Scientist: Which surface of the target does the binder cover?

Colleague: A mostly helical face of an Hpt domain-containing protein from an unclassified Paracoccus, where hydrophobic side chains lie beside an acidic stretch that includes a loop.

Scientist: The target sequence is MLDWGRIHELREEVGEDEFSLILDLFLDEVEGVVMRLAGREPARLASDLHFLVGCARNLGFRSFDRICVRSERLACNDRADEIRLDELIACYASSKRALFQGLQADQLGEGRWRA

The starting antibody Fv is VH: DVQLQESGPSLVKPSQTLSLTCSVTGDSVSKRLWSWIRKFPGNRLEYMGFVYKDVLTYYNPSLKSRISITRDTSKNQYYLDLNSVTTEDTATYYCANDNPEYWGQGTLVTVSA VL: DIVLTQSPATLSVTPGNSVSLSCRASQSIGKKLHWYQQKSHESPRLLIKYASTLLSGIPSRFSGSGSGTDFTLSINSVETEDFGMYFCQQSNQLPLTFGGGTKLEIK

Backbone model:
């Protein structure tokens, strides 16, 4: 579900001191785009899914990456009706939960952010 | 090891776009979070925003839609564009690594008719 | 935005004496408060992160304390190279914000 090697790399790249702040911003942006997908606007659908693929890879959300790649392919091939938005949202929610559970186990006594 | 250096004009006319370049050595623009910060006359510091790869940007709401921060990985540079400047934009501009341990030397930009 | 209020605005001190600089946040920021020094014609230099963690290479006469809304930078036995501006900065939320600064000057 998660790539913890990538998650630690992200922490190093954005800076240890800024990680929690940047992570919260990153997840807020992703969630905004995920909610916009429910509107199924043709002009934005493929570009929004492309954005989510990039985000999933940078966040280390391996399972979410796969669903976003599949959904982008469907959107680009005029098969948008086959996109399983409920599965995409559930995968994101599970990935987010697993991320914060793992960050707490990794001794981040200050990891509780309010999104 | 990381060095940042600002370059660009020292004088800009009102209503024009202020464009600055940050040249980075000792680290890759493609991987880190890169910021702009300015210091006004009277010692007030303002965090302007950052860019991280091609997936995340942040702009201070005080700058509204006037600001753009971009990067060029082939030159290992990142840029500030600030549109529609006024004399209130006169400041020393710093490029920086976010929460910044590493700052450029700063460049004074004066906005004057 | 989180407002950081530094006091006093100016602090005159004889070298060898100790001083404390105050920074107050408009809301709780936990320990996400950082201290910078800026001397004339230089870039800001990070001294302390997370209220109390001294950066490598910073003299041990510098220390920080506080949590929540009230923070203090202390300089034990001020030396002549310590004169200049001191800024606090918060990283609890975006935008990052800075205090107005305290000028430390020779008496």

Colleague: Numbering runs sequentially along each chain, without an antibody scheme. Binder residues carry VH or VL, and all others are the target's. Every structure and outcome comes from computational prediction, with nothing measured. Each design is compared with the template, the best one so far.

Scientist: What does VH V55I do?

Colleague: It ranks about the same, so the template stays. In CDR-H2, VH Val55 rests against Phe26, Gly54 and Asn58. Isoleucine keeps Phe26 and Asn58 but leaves Gly54, so the extra carbon seems to add nothing.

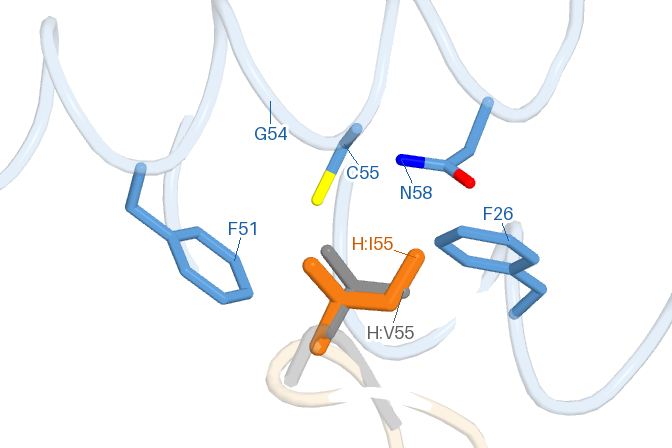
VH V55I near Phe26, Gly54 and Asn58, with the old side chain gray, the new one orange and target residues blue. The close-ups each come from a single predicted structure, whose polar contacts are dashed; the text counts only contacts that most of the models share.

Scientist: And VL S91F, in CDR-L3?

Colleague: This is a far better predicted binder and becomes the template. Serine only grazes Leu21, whereas phenylalanine lies against Asp17 and Glu18, and VL His34 gains a hydrogen bond to Glu18. The ring probably fills unused space along the acidic loop, outweighing a few contacts lost at Glu13 and the Asp17 backbone.

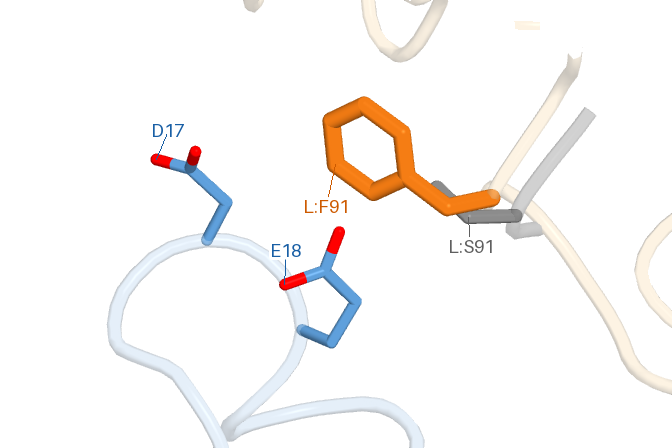
VL S91F beside Asp17 and Glu18.

Scientist: How does VH Y52E fare?

Colleague: Far worse. In CDR-H2, VH Tyr52 hydrogen-bonds to Arg6 and Glu13 while packing against Leu10 and Val14. The glutamate design cannot be placed reliably, so its contacts are unknown. Losing the ring and bringing negative charge near Glu13 are both plausible costs.

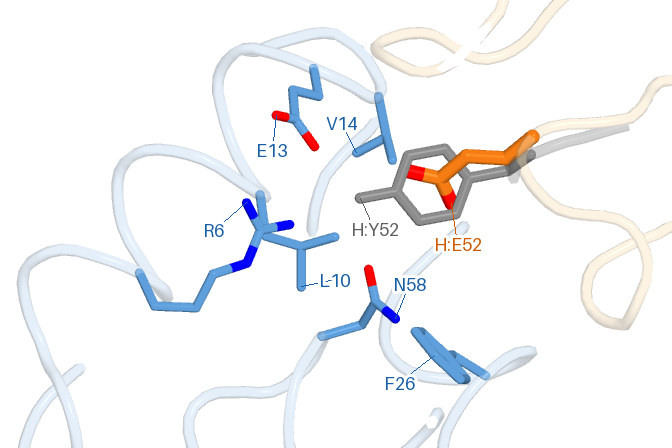
VH Y52E laid onto the earlier design's pose, with Arg6, Leu10, Glu13 and Val14.

Scientist: What about VH L56P, in the same loop?

Colleague: It ranks far worse. VH Leu56 covers Leu25 and Phe26, and with proline the prediction settles on no dependable arrangement. Proline has less reach and restricts the backbone, so it may both uncover that patch and distort CDR-H2.

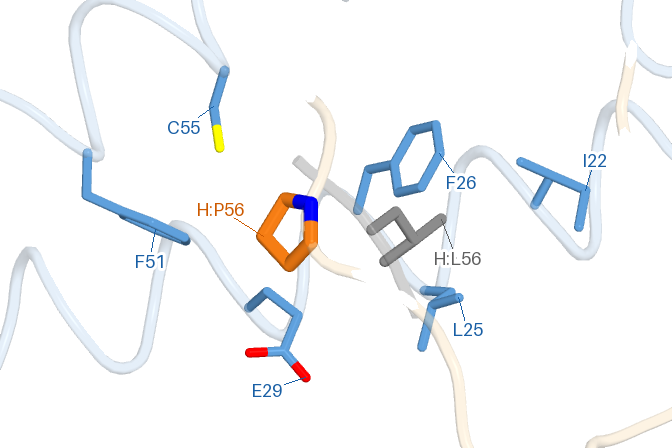
VH L56P near Leu25 and Phe26.

Scientist: Does VH R32N change anything?

Colleague: The ranking hardly moves, and the template stands. In CDR-H1, VH Arg32 only brushes Glu12 and Glu13 here. Asparagine settles against Glu13, as does VH Tyr52, with no evident benefit.

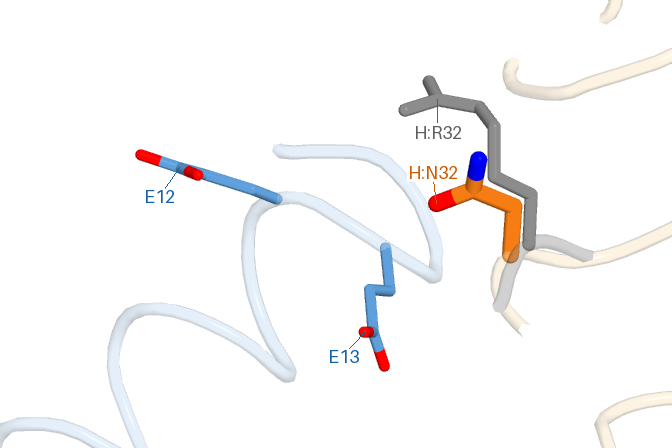
VH R32N beside Glu12 and Glu13.

Scientist: What happens with VL F91P/N92D?

Colleague: The design is a much poorer predicted binder. VL Pro91 gives up the ring's packing on Asp17 and Glu18, and VL position 92 just skims Leu21 with either residue. Hydrogen bonds from VL His34 to Glu18 and from the VH Leu33 backbone to Glu13 also disappear. Losing the ring is a likely cause, but the added acid could contribute.

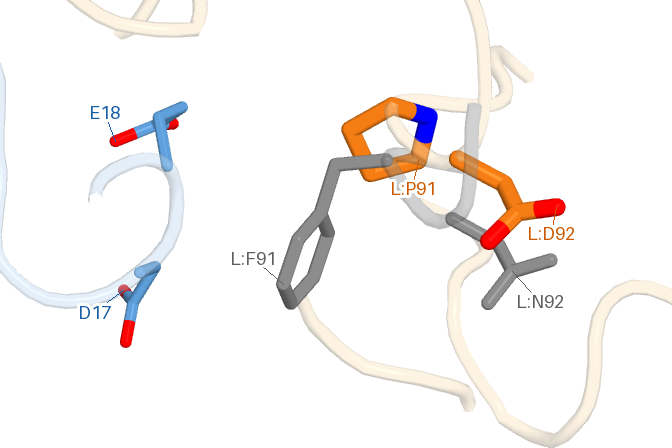
VL F91P/N92D near Asp17 and Glu18.

Scientist: And VH D98R, in CDR-H3?

Colleague: It ranks far better and is the new template. Aspartate makes only glancing contact with Glu13 and Gly15. Arginine forms a salt bridge with Glu12, hydrogen-bonds to its backbone and packs against Glu13 and Val14. A longer side chain that donates hydrogen bonds appears to suit this acidic stretch better than a short acid.

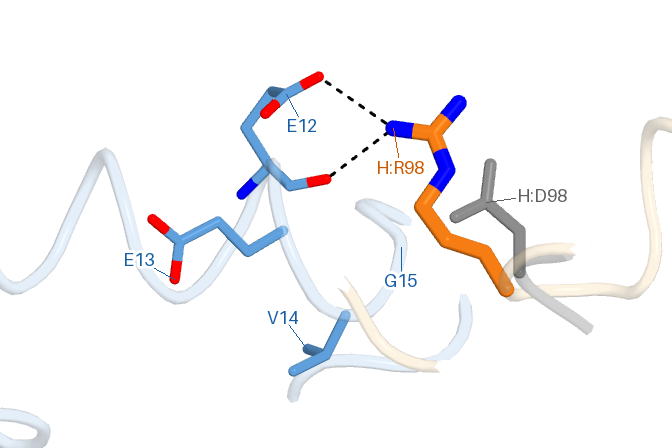
VH D98R with Glu12, Glu13, Val14 and Gly15.

Scientist: What if VH V55I is combined with VL F91S?

Colleague: That ranks far worse. VH Ile55 keeps Phe26, trading Gly54 and Cys55 for Asn58. VL Ser91 leaves Asp17 and Glu18, and VL His34 loses its contacts with both. Since the isoleucine alone was neutral earlier, removing the phenylalanine is the likelier cause.

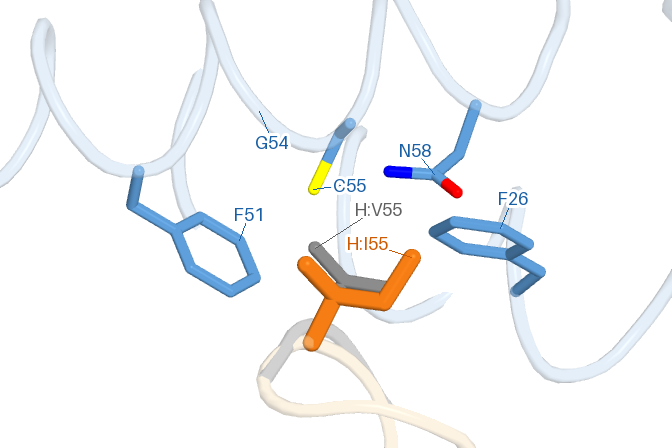
The VH V55I substitution, with Phe26, Gly54, Cys55 and Asn58.

Scientist: How about VH L56D?

Colleague: Predicted binding is far poorer. Leucine lies against Leu25, Phe26 and Glu29. Aspartate keeps Phe26 and hydrogen-bonds to Asn58, but VH Lys53 loses its own bond to Asn58. The acid also leaves Leu25 and sits near Glu29, so repulsion probably compounds the lost hydrophobic packing.

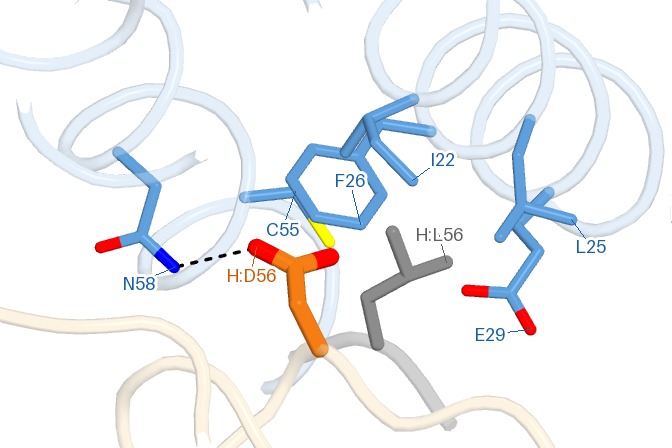
VH L56D among Leu25, Phe26, Glu29 and Asn58.

Scientist: What does VL L94T give?

Colleague: A poorer predicted binder. Both side chains at this CDR-L3 position touch Leu21 and Leu25, but the smaller, more polar threonine presumably covers them less well. VH Leu56 also slips off Leu25, and the VH Leu33 backbone loses its bond to Glu13.

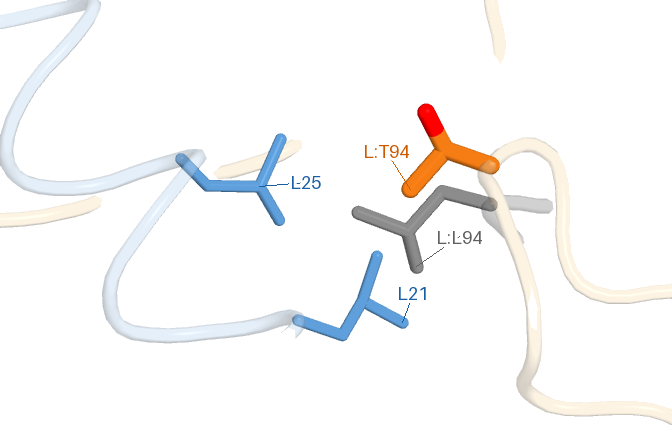
VL L94T against Leu21 and Leu25.

Scientist: And VL L96T, further along that loop?

Colleague: It ranks worse. VL Leu96 is only just in reach of Leu21, and threonine makes no consistent target contact. So small a change does little to explain the result.

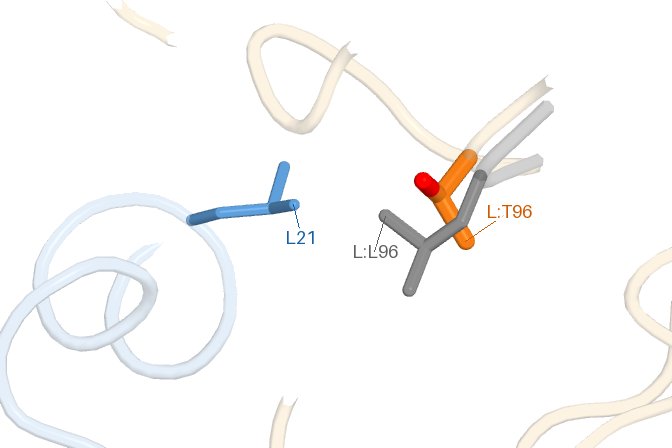
VL L96T near Leu21.

Scientist: How does VH V55W/R98K compare?

Colleague: It ranks far worse than the template. VH Trp55 keeps Phe26 and Cys55, leaves Gly54 and reaches Asn58 and Leu59. VH Lys98 merely skirts Glu12 and Val14, without arginine's salt bridge or backbone hydrogen bond. Positive charge alone does not preserve those contacts here, though the bulky tryptophan may share responsibility for the drop.

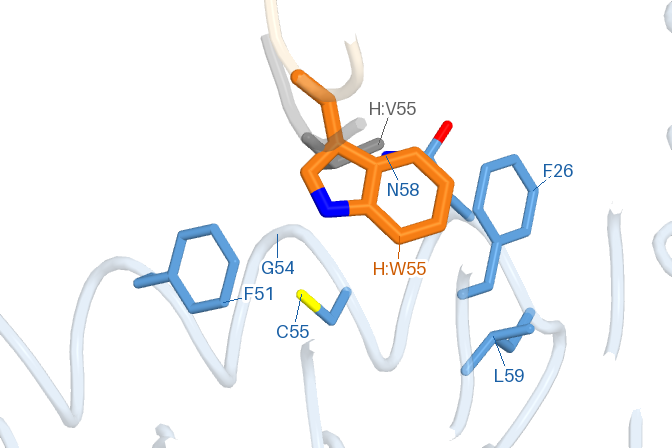
VH V55W with Phe26, Gly54, Cys55, Asn58 and Leu59.

Scientist: What about VL L96V?

Colleague: Valine is a poorer predicted binder than leucine here. Both only graze Leu21, so the contacts leave the difference unexplained.

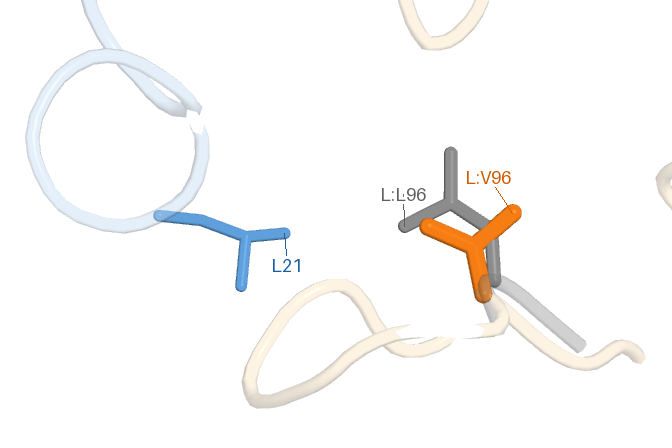
VL L96V near Leu21.

Scientist: What comes of VH R98Q/P100K?

Colleague: It ranks better and becomes the template. VH Gln98 loses the salt bridge to Glu12 but retains the backbone hydrogen bond and the packing on Glu13 and Val14, adding Gly15. Also in CDR-H3, VH Lys100 forms a salt bridge with Glu18, where proline had no lasting contact. VL His34 shifts its hydrogen bond from Glu18 to Asp17. The pair seems to engage more of the acidic stretch, but neither substitution can be credited alone.

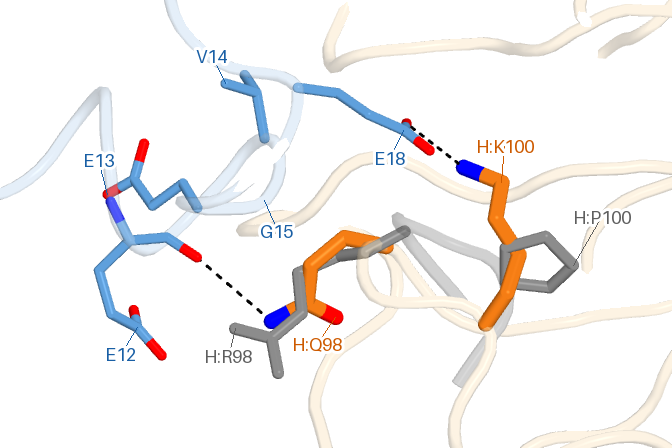
VH R98Q/P100K with Glu12, Glu13, Val14, Gly15 and Glu18.

Scientist: And VL L96T on this template?

Colleague: It ranks about level, so leucine stays. VL Leu96 now packs against Glu18, while threonine again has no stable contact. The contacts do not show why a previously costly substitution is now tolerated.

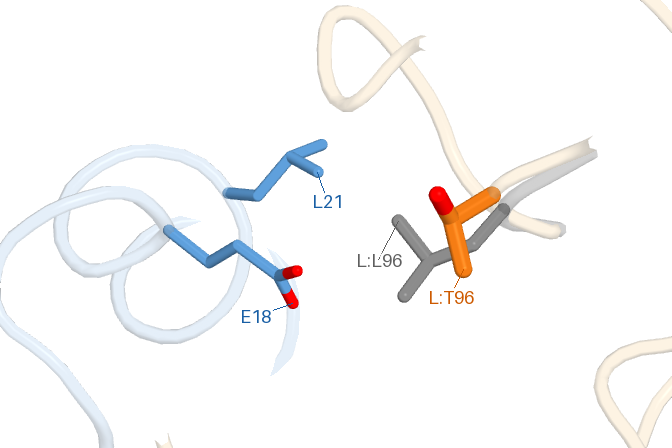
VL L96T near Glu18 and Leu21.

Scientist: How does VH L33T/L56H do?

Colleague: It ranks worse. In CDR-H1, VH Thr33 keeps the backbone bond to Glu13 and the contact with Val14, but loses Ile22. VH His56 leaves Leu25, keeps Phe26, touches Cys55 and hydrogen-bonds to Glu29 and Asn58, while VH Lys53 loses Asn58. The new polar contacts apparently fail to repay the lost hydrophobic ones, though either substitution could be responsible.

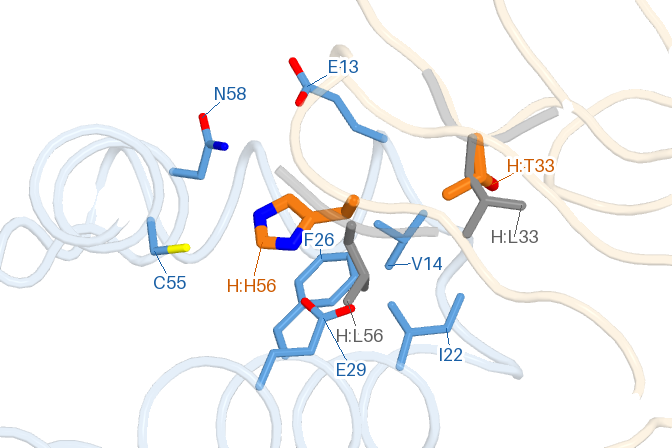
VH L33T/L56H with Val14, Ile22, Phe26, Glu29 and Asn58.

Scientist: And VH R32K?

Colleague: The ranking is essentially unchanged, and the template stays. VH Arg32 forms a salt bridge with Glu12 in this template, whereas lysine rests against Glu13. Together with the asparagine result, that suggests a tolerant position.

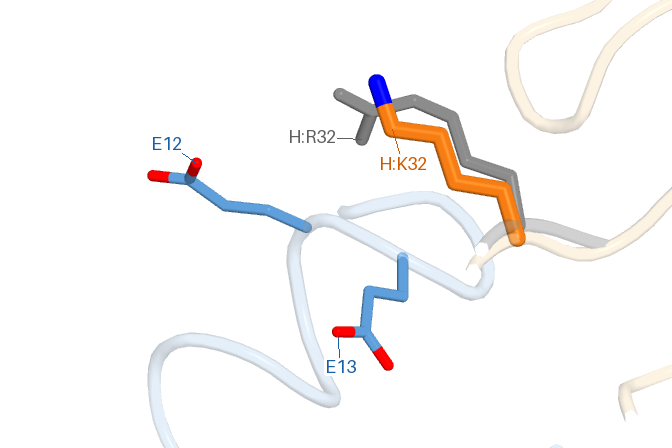
VH R32K beside Glu12 and Glu13.

Scientist: Which design is best overall?

Colleague: The one with VH D98Q/P100K and VL S91F, which ranks far better than the start and has a confidently predicted interface. Its sequence is VH: DVQLQESGPSLVKPSQTLSLTCSVTGDSVSKRLWSWIRKFPGNRLEYMGFVYKDVLTYYNPSLKSRISITRDTSKNQYYLDLNSVTTEDTATYYCANQNKEYWGQGTLVTVSA VL: DIVLTQSPATLSVTPGNSVSLSCRASQSIGKKLHWYQQKSHESPRLLIKYASTLLSGIPSRFSGSGSGTDFTLSINSVETEDFGMYFCQQFNQLPLTFGGGTKLEIK

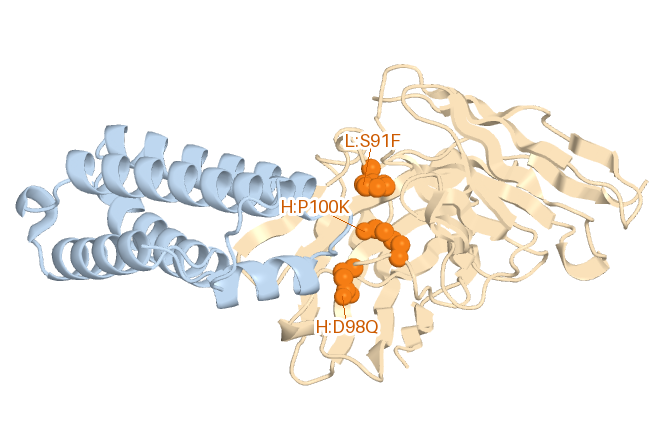
The final complex, with the target pale blue, the binder pale orange and side chains that differ from the start as orange spheres.

Scientist: So what does this target want from a binder?

Colleague: Along the acidic stretch, the predictions favor an aromatic ring at VL 91 against Asp17 and Glu18. At VH 98 they favor a side chain that reaches the Glu12 backbone and packs on Glu13 and Val14: arginine, or glutamine paired with a VH Lys100 that meets Glu18. VH Tyr52 suits the boundary where polar Arg6 and Glu13 adjoin Leu10 and Val14.

On the hydrophobic helix, they favor leucine at VH 56 over Leu25 and Phe26, and at VL 94 near Leu21 and Leu25. Leucine is also the safer choice at VH 33 and VL 96, on less clear evidence. VH 32 accepts asparagine or lysine, and VH 55 isoleucine, without gain.

They disfavor acids at VH 52, 56 and 98, proline at VH 56, a small residue at VL 91, and trading hydrophobic coverage for polar contacts.